# Fitting a nanobody to the helical face of a PhoU domain-containing protein

The surface this nanobody covers is mostly helix, with hydrophobic patches set among histidines and charged side chains. It belongs to a PhoU domain-containing protein from Sphingomonadaceae.

Target sequence: MHFRKVEDRSVNDDLALIISGTCIKAARDIGDLARLIPEDGKDLKIAIASAVHEIHANIIDLIFAEAPAMKEDMARRLAIYDRCI

Starting nanobody: QWQLVESGGGLVQAGGSLRLSCTASGFILGIYGMGWYRQTAGNEREWVAFISSRGSTDYADSVKGRFTISRDNAKNTVYLQMNSLKPEDTAVYYCAAGLFYLDDADGDVLYWGQGTPVTVSS

Predicted starting complex, target first:
Amino acid sequence: MHFRKVEDRSVNDDLALIISGTCIKAARDIGDLARLIPEDGKDLKIAIASAVHEIHANIIDLIFAEAPAMKEDMARRLAIYDRCI
Amino acid sequence: QWQLVESGGGLVQAGGSLRLSCTASGFILGIYGMGWYRQTAGNEREWVAFISSRGSTDYADSVKGRFTISRDNAKNTVYLQMNSLKPEDTAVYYCAAGLFYLDDADGDVLYWGQGTPVTVSS
Repeated sequence: MHFRKVEDRSVNDDLALIISGTCIKAARDIGDLARLIPEDGKDLKIAIASAVHEIHANIIDLIFAEAPAMKEDMARRLAIYDRCI
Repeated sequence: QWQLVESGGGLVQAGGSLRLSCTASGFILGIYGMGWYRQTAGNEREWVAFISSRGSTDYADSVKGRFTISRDNAKNTVYLQMNSLKPEDTAVYYCAAGLFYLDDADGDVLYWGQGTPVTVSS
């Protein structure tokens, strides 16, 4: 199978959309929690920000590296609809 | 991959106005808030203003009433309108992406712009 070089991607377009859209929504929702925490909860605020960064860097960016057109599509959806899915 | 692109810095007389712009990818603005920090020589960066991904704003006491942060989602751009400028506002201004601000610059900033210098002459 994977000696074949065409479309060297780990997921198809439908699944890439589902994963990236779901993870973007999760990152936004989790990030909102950080803003609810008062300044004296600095350690928890920073921990939440680190979790959002992990979702972004280790899942979303991996999908976008395989599907660059989806990165532009998600940016467009966020600008127009304030959501990806 | 991601870039913050700043513009609008320059030389202005005291009492004048200047508008800084920071353009990000729409993906950045959809998840993160955006803020402005500034730095003078020999000092740490100080927070100036922040706008959340939901549009709420906050300002450092030293600029309240003079500076306004806003965003244009259609253009993926955040603006800092600086009015009634003082020589003390002279600094390099940095656009920054993060979920919130903290008093120190190392708190939650994930991405920094390159900086745009602002000089306010007396």

Numbering runs sequentially along each chain, with no antibody scheme applied. Every structure and binding outcome here is computed, and none comes from a measurement.

In the starting model, the binder's CDR1 loop lies across the target's I24, V52, H56 and F64. CDR2 faces the target's R28, D32 and R35, while CDR3 reaches over its A34, K42 and A49. Each step modifies the running best, initially this design.

## Step 1: R54Y and L102F

Problem: Is binding impaired by R54Y with L102F?

Solution: Yes, it is predicted to be severely impaired. In CDR2, R54 forms a salt bridge with the target's D32, and in CDR3, L102 rests against the target's K42 and I46. With aromatic rings at both positions, the model finds no reliable placement for the binder. Neither substitution can be blamed separately, and both are dropped.

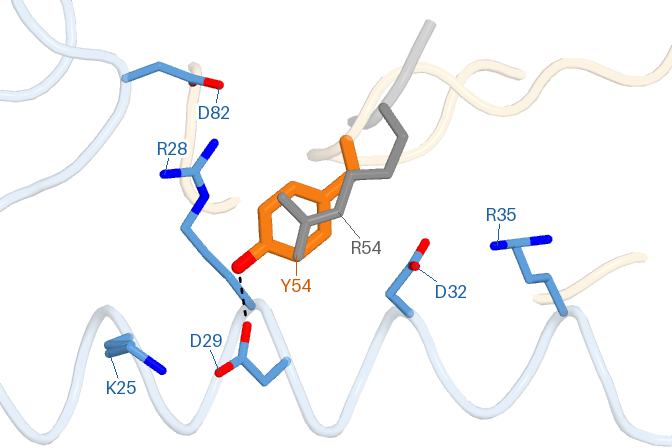
R54Y, with the old side chain in gray, the new one in orange, and target residues including R28, D32 and R35 in blue. Only one of the repeated predictions is pictured each time, with dashes for its possible hydrogen bonds; some don't hold up in repeat predictions, and the text doesn't count them.

## Step 2: I31L

Problem: If we introduce I31L, should we expect the binder to improve?

Solution: No, expect a steep decline. I31 in CDR1 nestles against the target's I24 and A27, whereas the leucine variant has no dependable pose. Leucine is just as large and similarly hydrophobic but branches farther from the backbone, so shape probably matters here.

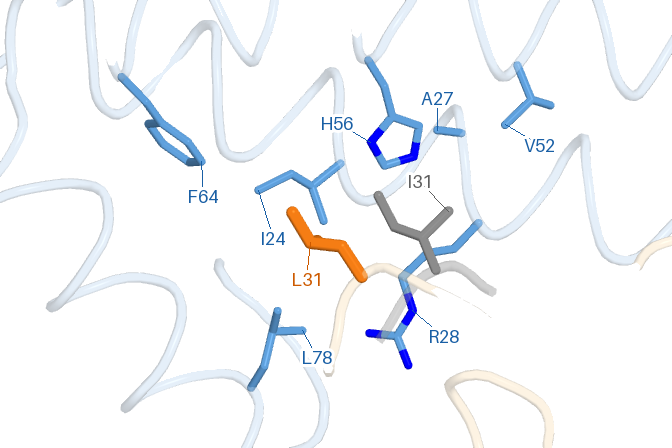
I31L beside the target's I24, A27 and V52.

## Step 3: R54E

Problem: Is R54E affinity-enhancing, affinity-reducing or neutral?

Solution: Strongly affinity-reducing, by prediction. The binder's R54 sits near the like-charged target residues R28 and R35, but it also pairs with the target's D32. Glutamate yields no convincing complex, perhaps because it puts one acid against another.

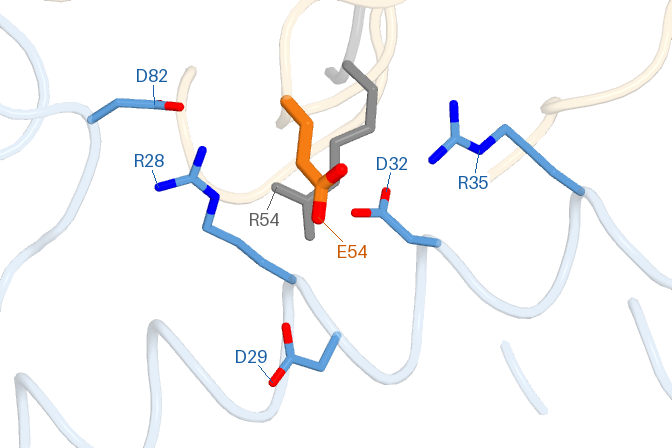
R54E among the target's R28, D29, D32 and R35.

## Step 4: F100L and L110D

Problem: What happens to binding if we go with F100L and L110D?

Solution: Predicted binding gets much weaker. In CDR3, F100 covers the target's A34, K45 and A49, and L110 leans on the target's H53. The variant cannot be placed with confidence. Shrinking one hydrophobic side chain or replacing the other with a charge could each be responsible.

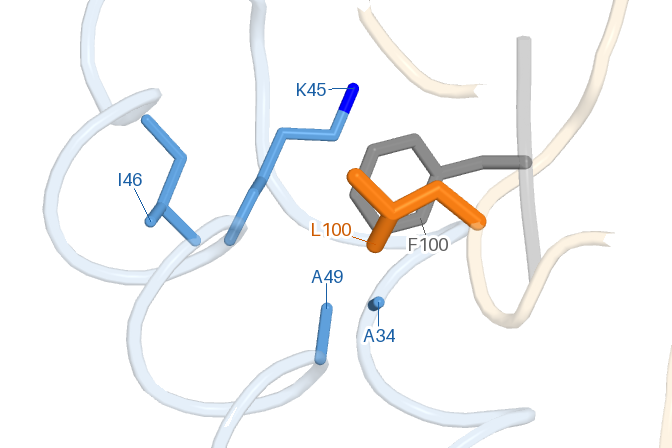
F100L near the target's A34, K45 and A49.

## Step 5: G30E and Y111N

Problem: Do G30E and Y111N impair binding?

Solution: Yes, heavily, according to the prediction. The backbone of G30 in CDR1 hydrogen-bonds to the target's R28, while Y111 in CDR3 only grazes the target's H53 and H56. No trustworthy pose remains. Glutamate may crowd a spot suited to glycine, though the lost tyrosine could also matter.

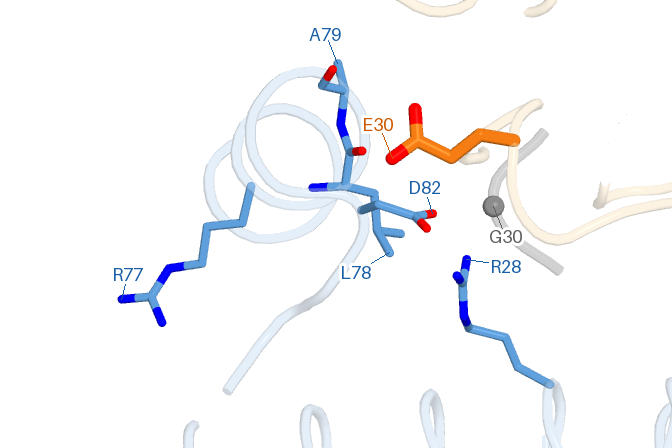
G30E laid onto the earlier design's pose, near the target's R28, L78 and D82.

## Step 6: F100D

Problem: Should we expect F100D to improve the binder?

Solution: No, expect a large decline. The ring that lies on the target's A34, K45 and A49 gives way to a short acid, and the binder's position becomes uncertain. Despite the lysine, this patch seems to need nonpolar cover, which suits both the alanines and the lysine's hydrocarbon stem.

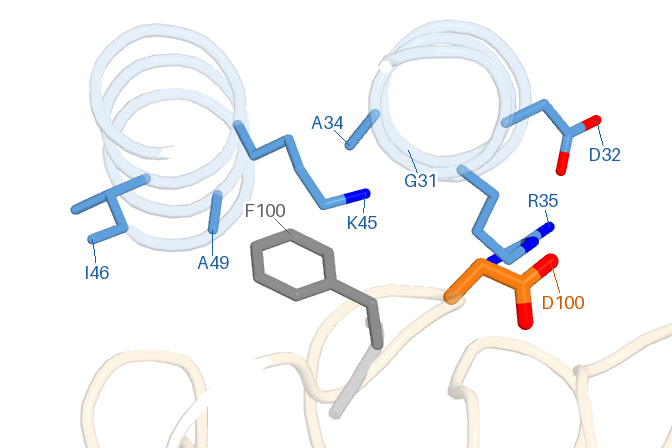
F100D laid onto the earlier design's pose, by the target's A34, K45 and A49.

## Step 7: R54T and L102N

Problem: Does R54T with L102N enhance affinity, reduce it or leave it alone?

Solution: It sharply reduces predicted affinity. Threonine cannot reproduce R54's salt bridge to the target's D32, and asparagine is a polar replacement for a leucine touching the target's K42 and I46. With no credible pose for the pair, their effects remain entangled.

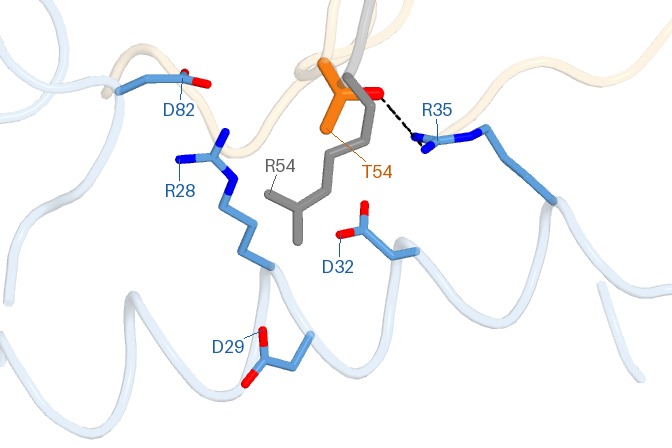
R54T facing the target's R28, D32 and R35.

## Step 8: L102K

Problem: What does L102K do to binding?

Solution: Modelled binding becomes far weaker. Leucine rests on the target's K42 and I46, but lysine makes no lasting contact, possibly because K42 repels it. CDR1 changes too: the binder's F27 leaves the target's I60 and F64, and its I31 leaves the target's A27. A new contact between binder I28 and target F64 apparently does not compensate.

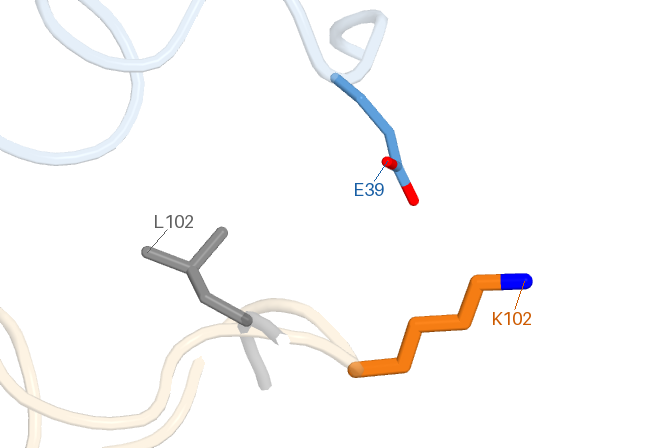
L102K near the target's E39, with the old binder laid onto the new pose.

## Step 9: G26V and I31G

Problem: Is binding impaired by G26V with I31G?

Solution: Yes, the predicted loss is large. Binder G26 just brushes the target's A75 and L78, while I31 sits on the target's I24 and A27. The variant has no settled pose. Removing isoleucine's side chain plausibly leaves a gap, although valine may also strain CDR1.

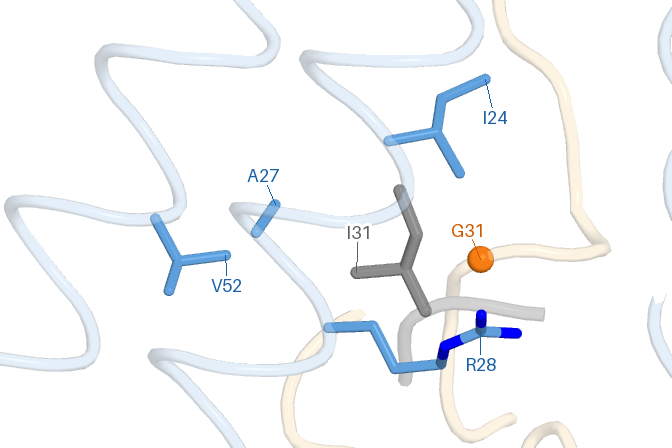
I31G beside the target's I24, A27, R28 and V52.

## Step 10: S53D

Problem: If we introduce S53D, is improvement likely?

Solution: No, expect a major decline. S53 in CDR2 hydrogen-bonds to the target's R35. Aspartate could in principle pair with that arginine, yet no reliable complex emerges. Repulsion from the target's nearby D32 is one possible reason. The starting design is still the running best.

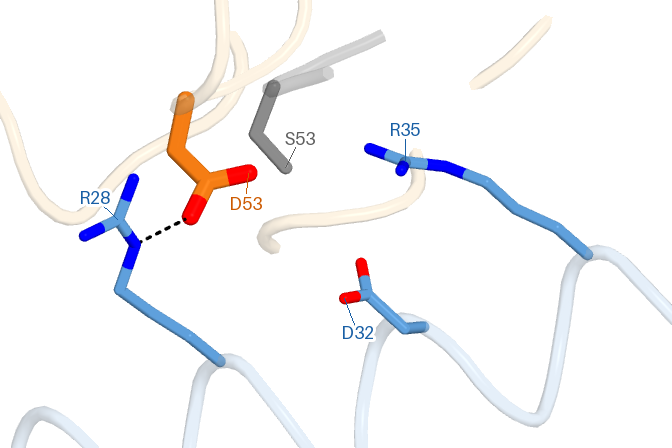
S53D near the target's R28, D32 and R35.

## Step 11: A105G

Problem: Would you classify A105G as affinity-enhancing, affinity-reducing or neutral?

Solution: Affinity-enhancing, in the prediction. Neither alanine nor glycine at this CDR3 position keeps steady contact with the target. Elsewhere, binder R54 gains packing against target R28, and binder S53 loses its hydrogen bond to target R35. These contacts do not explain the gain, though glycine may let the loop settle differently.

A105G is carried forward. In this new running best, the binder's L102 lies against the target's E39, and its D104 no longer pairs with the target's K42.

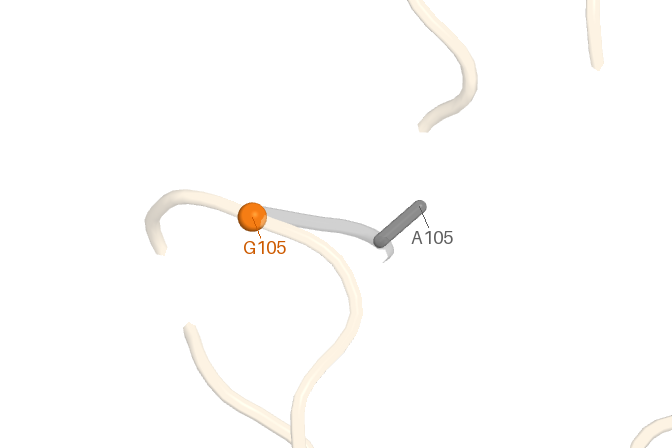
A105G, with the old binder laid onto the new pose and no target residue close enough to draw.

## Step 12: Y32F

Problem: What happens to binding with Y32F?

Solution: It is predicted to weaken greatly. Y32 in CDR1 presses against the target's V52, H53 and H56 and hydrogen-bonds to that last histidine. Phenylalanine lacks only the hydroxyl, yet the model can no longer position the binder reliably. This suggests that the hydrogen bond helps anchor the loop.

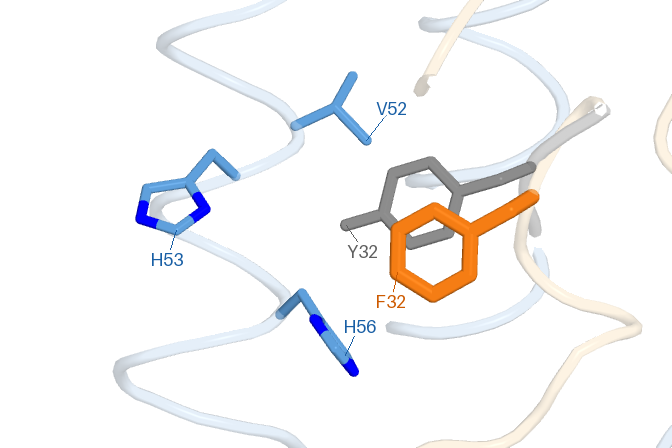
Y32F against the target's V52, H53 and H56.

## Step 13: R54K and L102V

Problem: Does binding suffer with R54K and L102V?

Solution: Yes, it is predicted to be impaired. R54 lies against the target's R28 and D32 and forms salt bridges with its D29 and D32. Lysine keeps only the D29 bridge, while valine preserves leucine's contact with the target's E39.

Binder F100 gains contact with target R35, but binder L99 loses its backbone hydrogen bond there. The binder's Y32 and D108 also come away from the target's V52 and A49, respectively. The cost may be spread across these losses, and the pair is dropped.

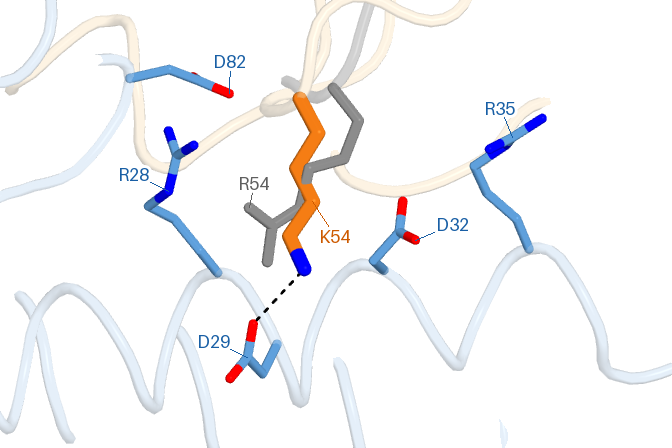
R54K among the target's R28, D29 and D32.

## Step 14: D108I and Y111K

Problem: Should we expect a better binder from D108I with Y111K?

Solution: No, expect a much poorer one. D108 in CDR3 touches the target's A49 and hydrogen-bonds to its H53. Isoleucine meets the target's K45 and A49 but cannot form that bond. Binder position 111 has no persistent contact before or after.

The binder's W2, L99 and Y101 gain packing, while its F27, S52 and R54 lose packing on the target's I60, R35 and D32, respectively. The added hydrophobic contact seems a poor trade, though the lysine may share the blame.

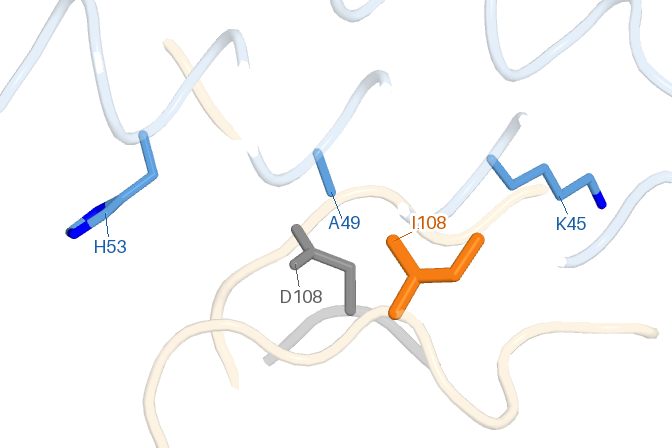
D108I by the target's K45, A49 and H53.

## Step 15: F27L and F100L

Problem: Is the F27L and F100L variant affinity-enhancing, affinity-reducing or neutral?

Solution: It is computed to be strongly affinity-reducing. F27 in CDR1 spans the target's I24, H56, I60 and F64, whereas leucine merely skims the target's K71. F100 covers the target's A34 and K45, and its replacement holds no stable contact. Both leucines appear too small to stand in for the broad rings.

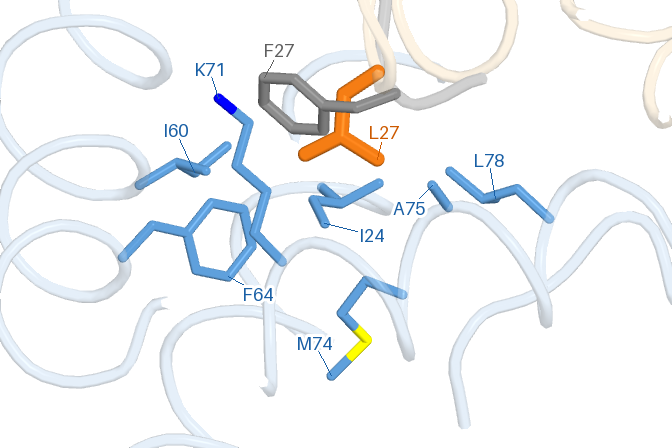
F27L near the target's I24, I60, F64 and K71.

## Step 16: D104H

Problem: How does binding respond if we go with D104H?

Solution: Predicted binding falls steeply. D104 in CDR3 makes only glancing contact with the target's E39, yet the histidine variant has no dependable pose. Direct contacts do not explain this, although the aspartate might support the loop's shape.

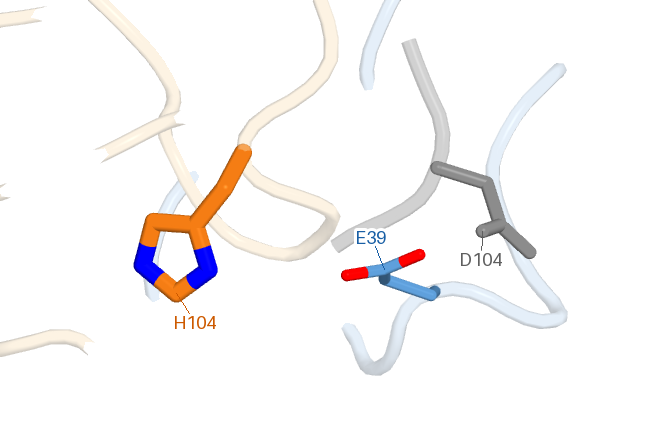
D104H laid onto the earlier design's pose, near the target's E39.

## Step 17: R54Y and L110I

Problem: Is binding impaired by R54Y with L110I?

Solution: Not at all; it is predicted to be enhanced. Tyrosine keeps arginine's packing against the target's R28 and D32, and it trades the salt bridges for a hydrogen bond to the target's D29. It also removes a positive charge beside target R28, which may ease repulsion. Binder I110 rests on target H53, as leucine does.

The binder's S53 gains packing and a backbone hydrogen bond with target R28, and its F27 reaches target K71. Meanwhile, binder G30 loses its bond to target R28, and binder F50 and L99 lose contacts with target R35.

Both substitutions join the running best, and neither can take sole credit. R54Y also appears in step 1, alongside L102F and without A105G, so the accompanying changes evidently matter.

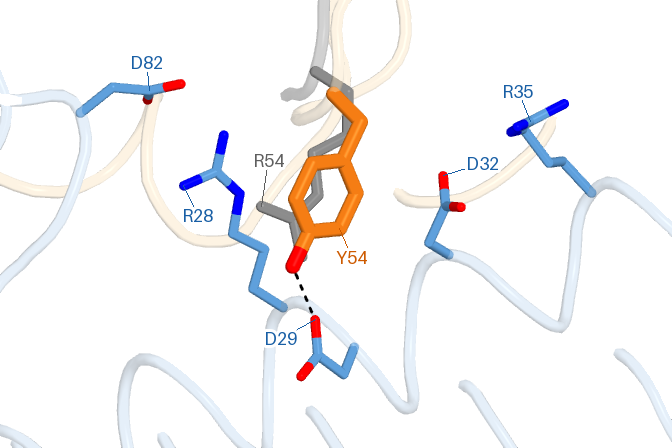
R54Y beside the target's R28, D29 and D32.

## Step 18: Y32H

Problem: If we introduce Y32H, should the binder improve?

Solution: No, expect a sharp decline. Y32 contacts the target's V52, H53 and H56, and the histidine variant gives no convincing complex. Histidine can hydrogen-bond, but its shorter reach probably cannot reproduce tyrosine's bond to target H56, a reading consistent with Y32F.

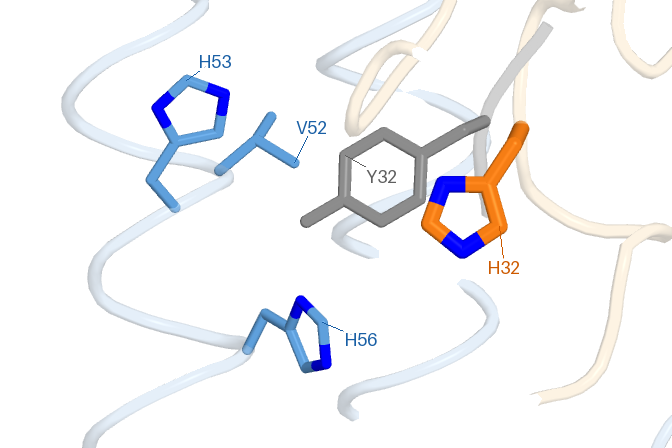
Y32H laid onto the earlier design's pose, by the target's V52, H53 and H56.

## Step 19: I31L and D103P

Problem: Do I31L and D103P raise affinity, lower it or leave it unchanged?

Solution: They lower predicted affinity greatly. I31 fits against the target's I24 and A27. D103 in CDR3 touches the target's E39 and makes a backbone hydrogen bond to it, despite their like charges. The variant cannot be reliably placed. Proline removes a backbone hydrogen-bond donor, but I31L fares badly alone in step 2, so proline's share is unknown. Neither is kept.

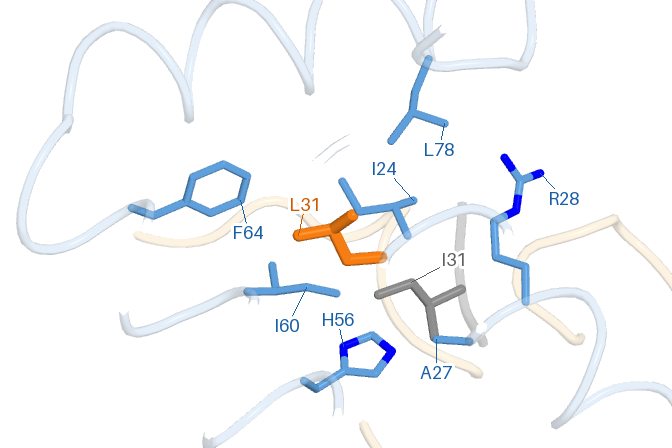
I31L near the target's I24, A27 and H56.

## The final design

The overall best carries R54Y, A105G and L110I. Its interface is confidently modelled, and it is predicted to bind far better than the starting design.

Final nanobody: QWQLVESGGGLVQAGGSLRLSCTASGFILGIYGMGWYRQTAGNEREWVAFISSYGSTDYADSVKGRFTISRDNAKNTVYLQMNSLKPEDTAVYYCAAGLFYLDDGDGDVIYWGQGTPVTVSS

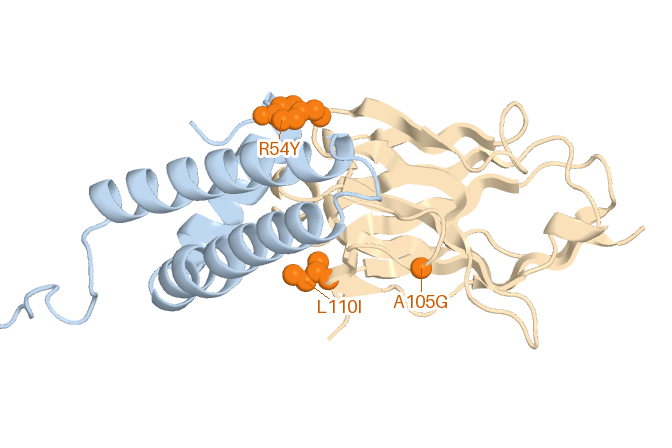
The whole final complex, with the target in pale blue, the binder in pale orange and the side chains that differ from the start as orange spheres.

## What this target wants from a binder

In CDR1, the predictions favor closely fitted side chains: isoleucine at 31 against the target's I24 and A27, and tyrosine at 32 bonding to its H56. Even leucine at 31 or phenylalanine at 32 is costly. A broad ring at 27 appears to suit the target's I60 and F64, though the evidence comes from a paired substitution.

In CDR2, they favor serine at 53 and, in the company of G105 and I110, tyrosine at 54. These uncharged residues pack and hydrogen-bond across the target's R28, D29 and D32. Acids at either position are disfavored, despite the target's nearby arginines.

In CDR3, the favored design has hydrophobic L99 over the target's G31, A49 and V52, and aromatic F100 over its A34 and K45. The binder's D108 and I110 meet the target's H53 with a hydrogen bond and nonpolar packing, respectively. The predictions argue against aspartate at 100 and lysine at 102, where every variant that replaces leucine fares worse. They also favor aspartate at 104 and glycine at 105, even though these residues have little or no contact with the target.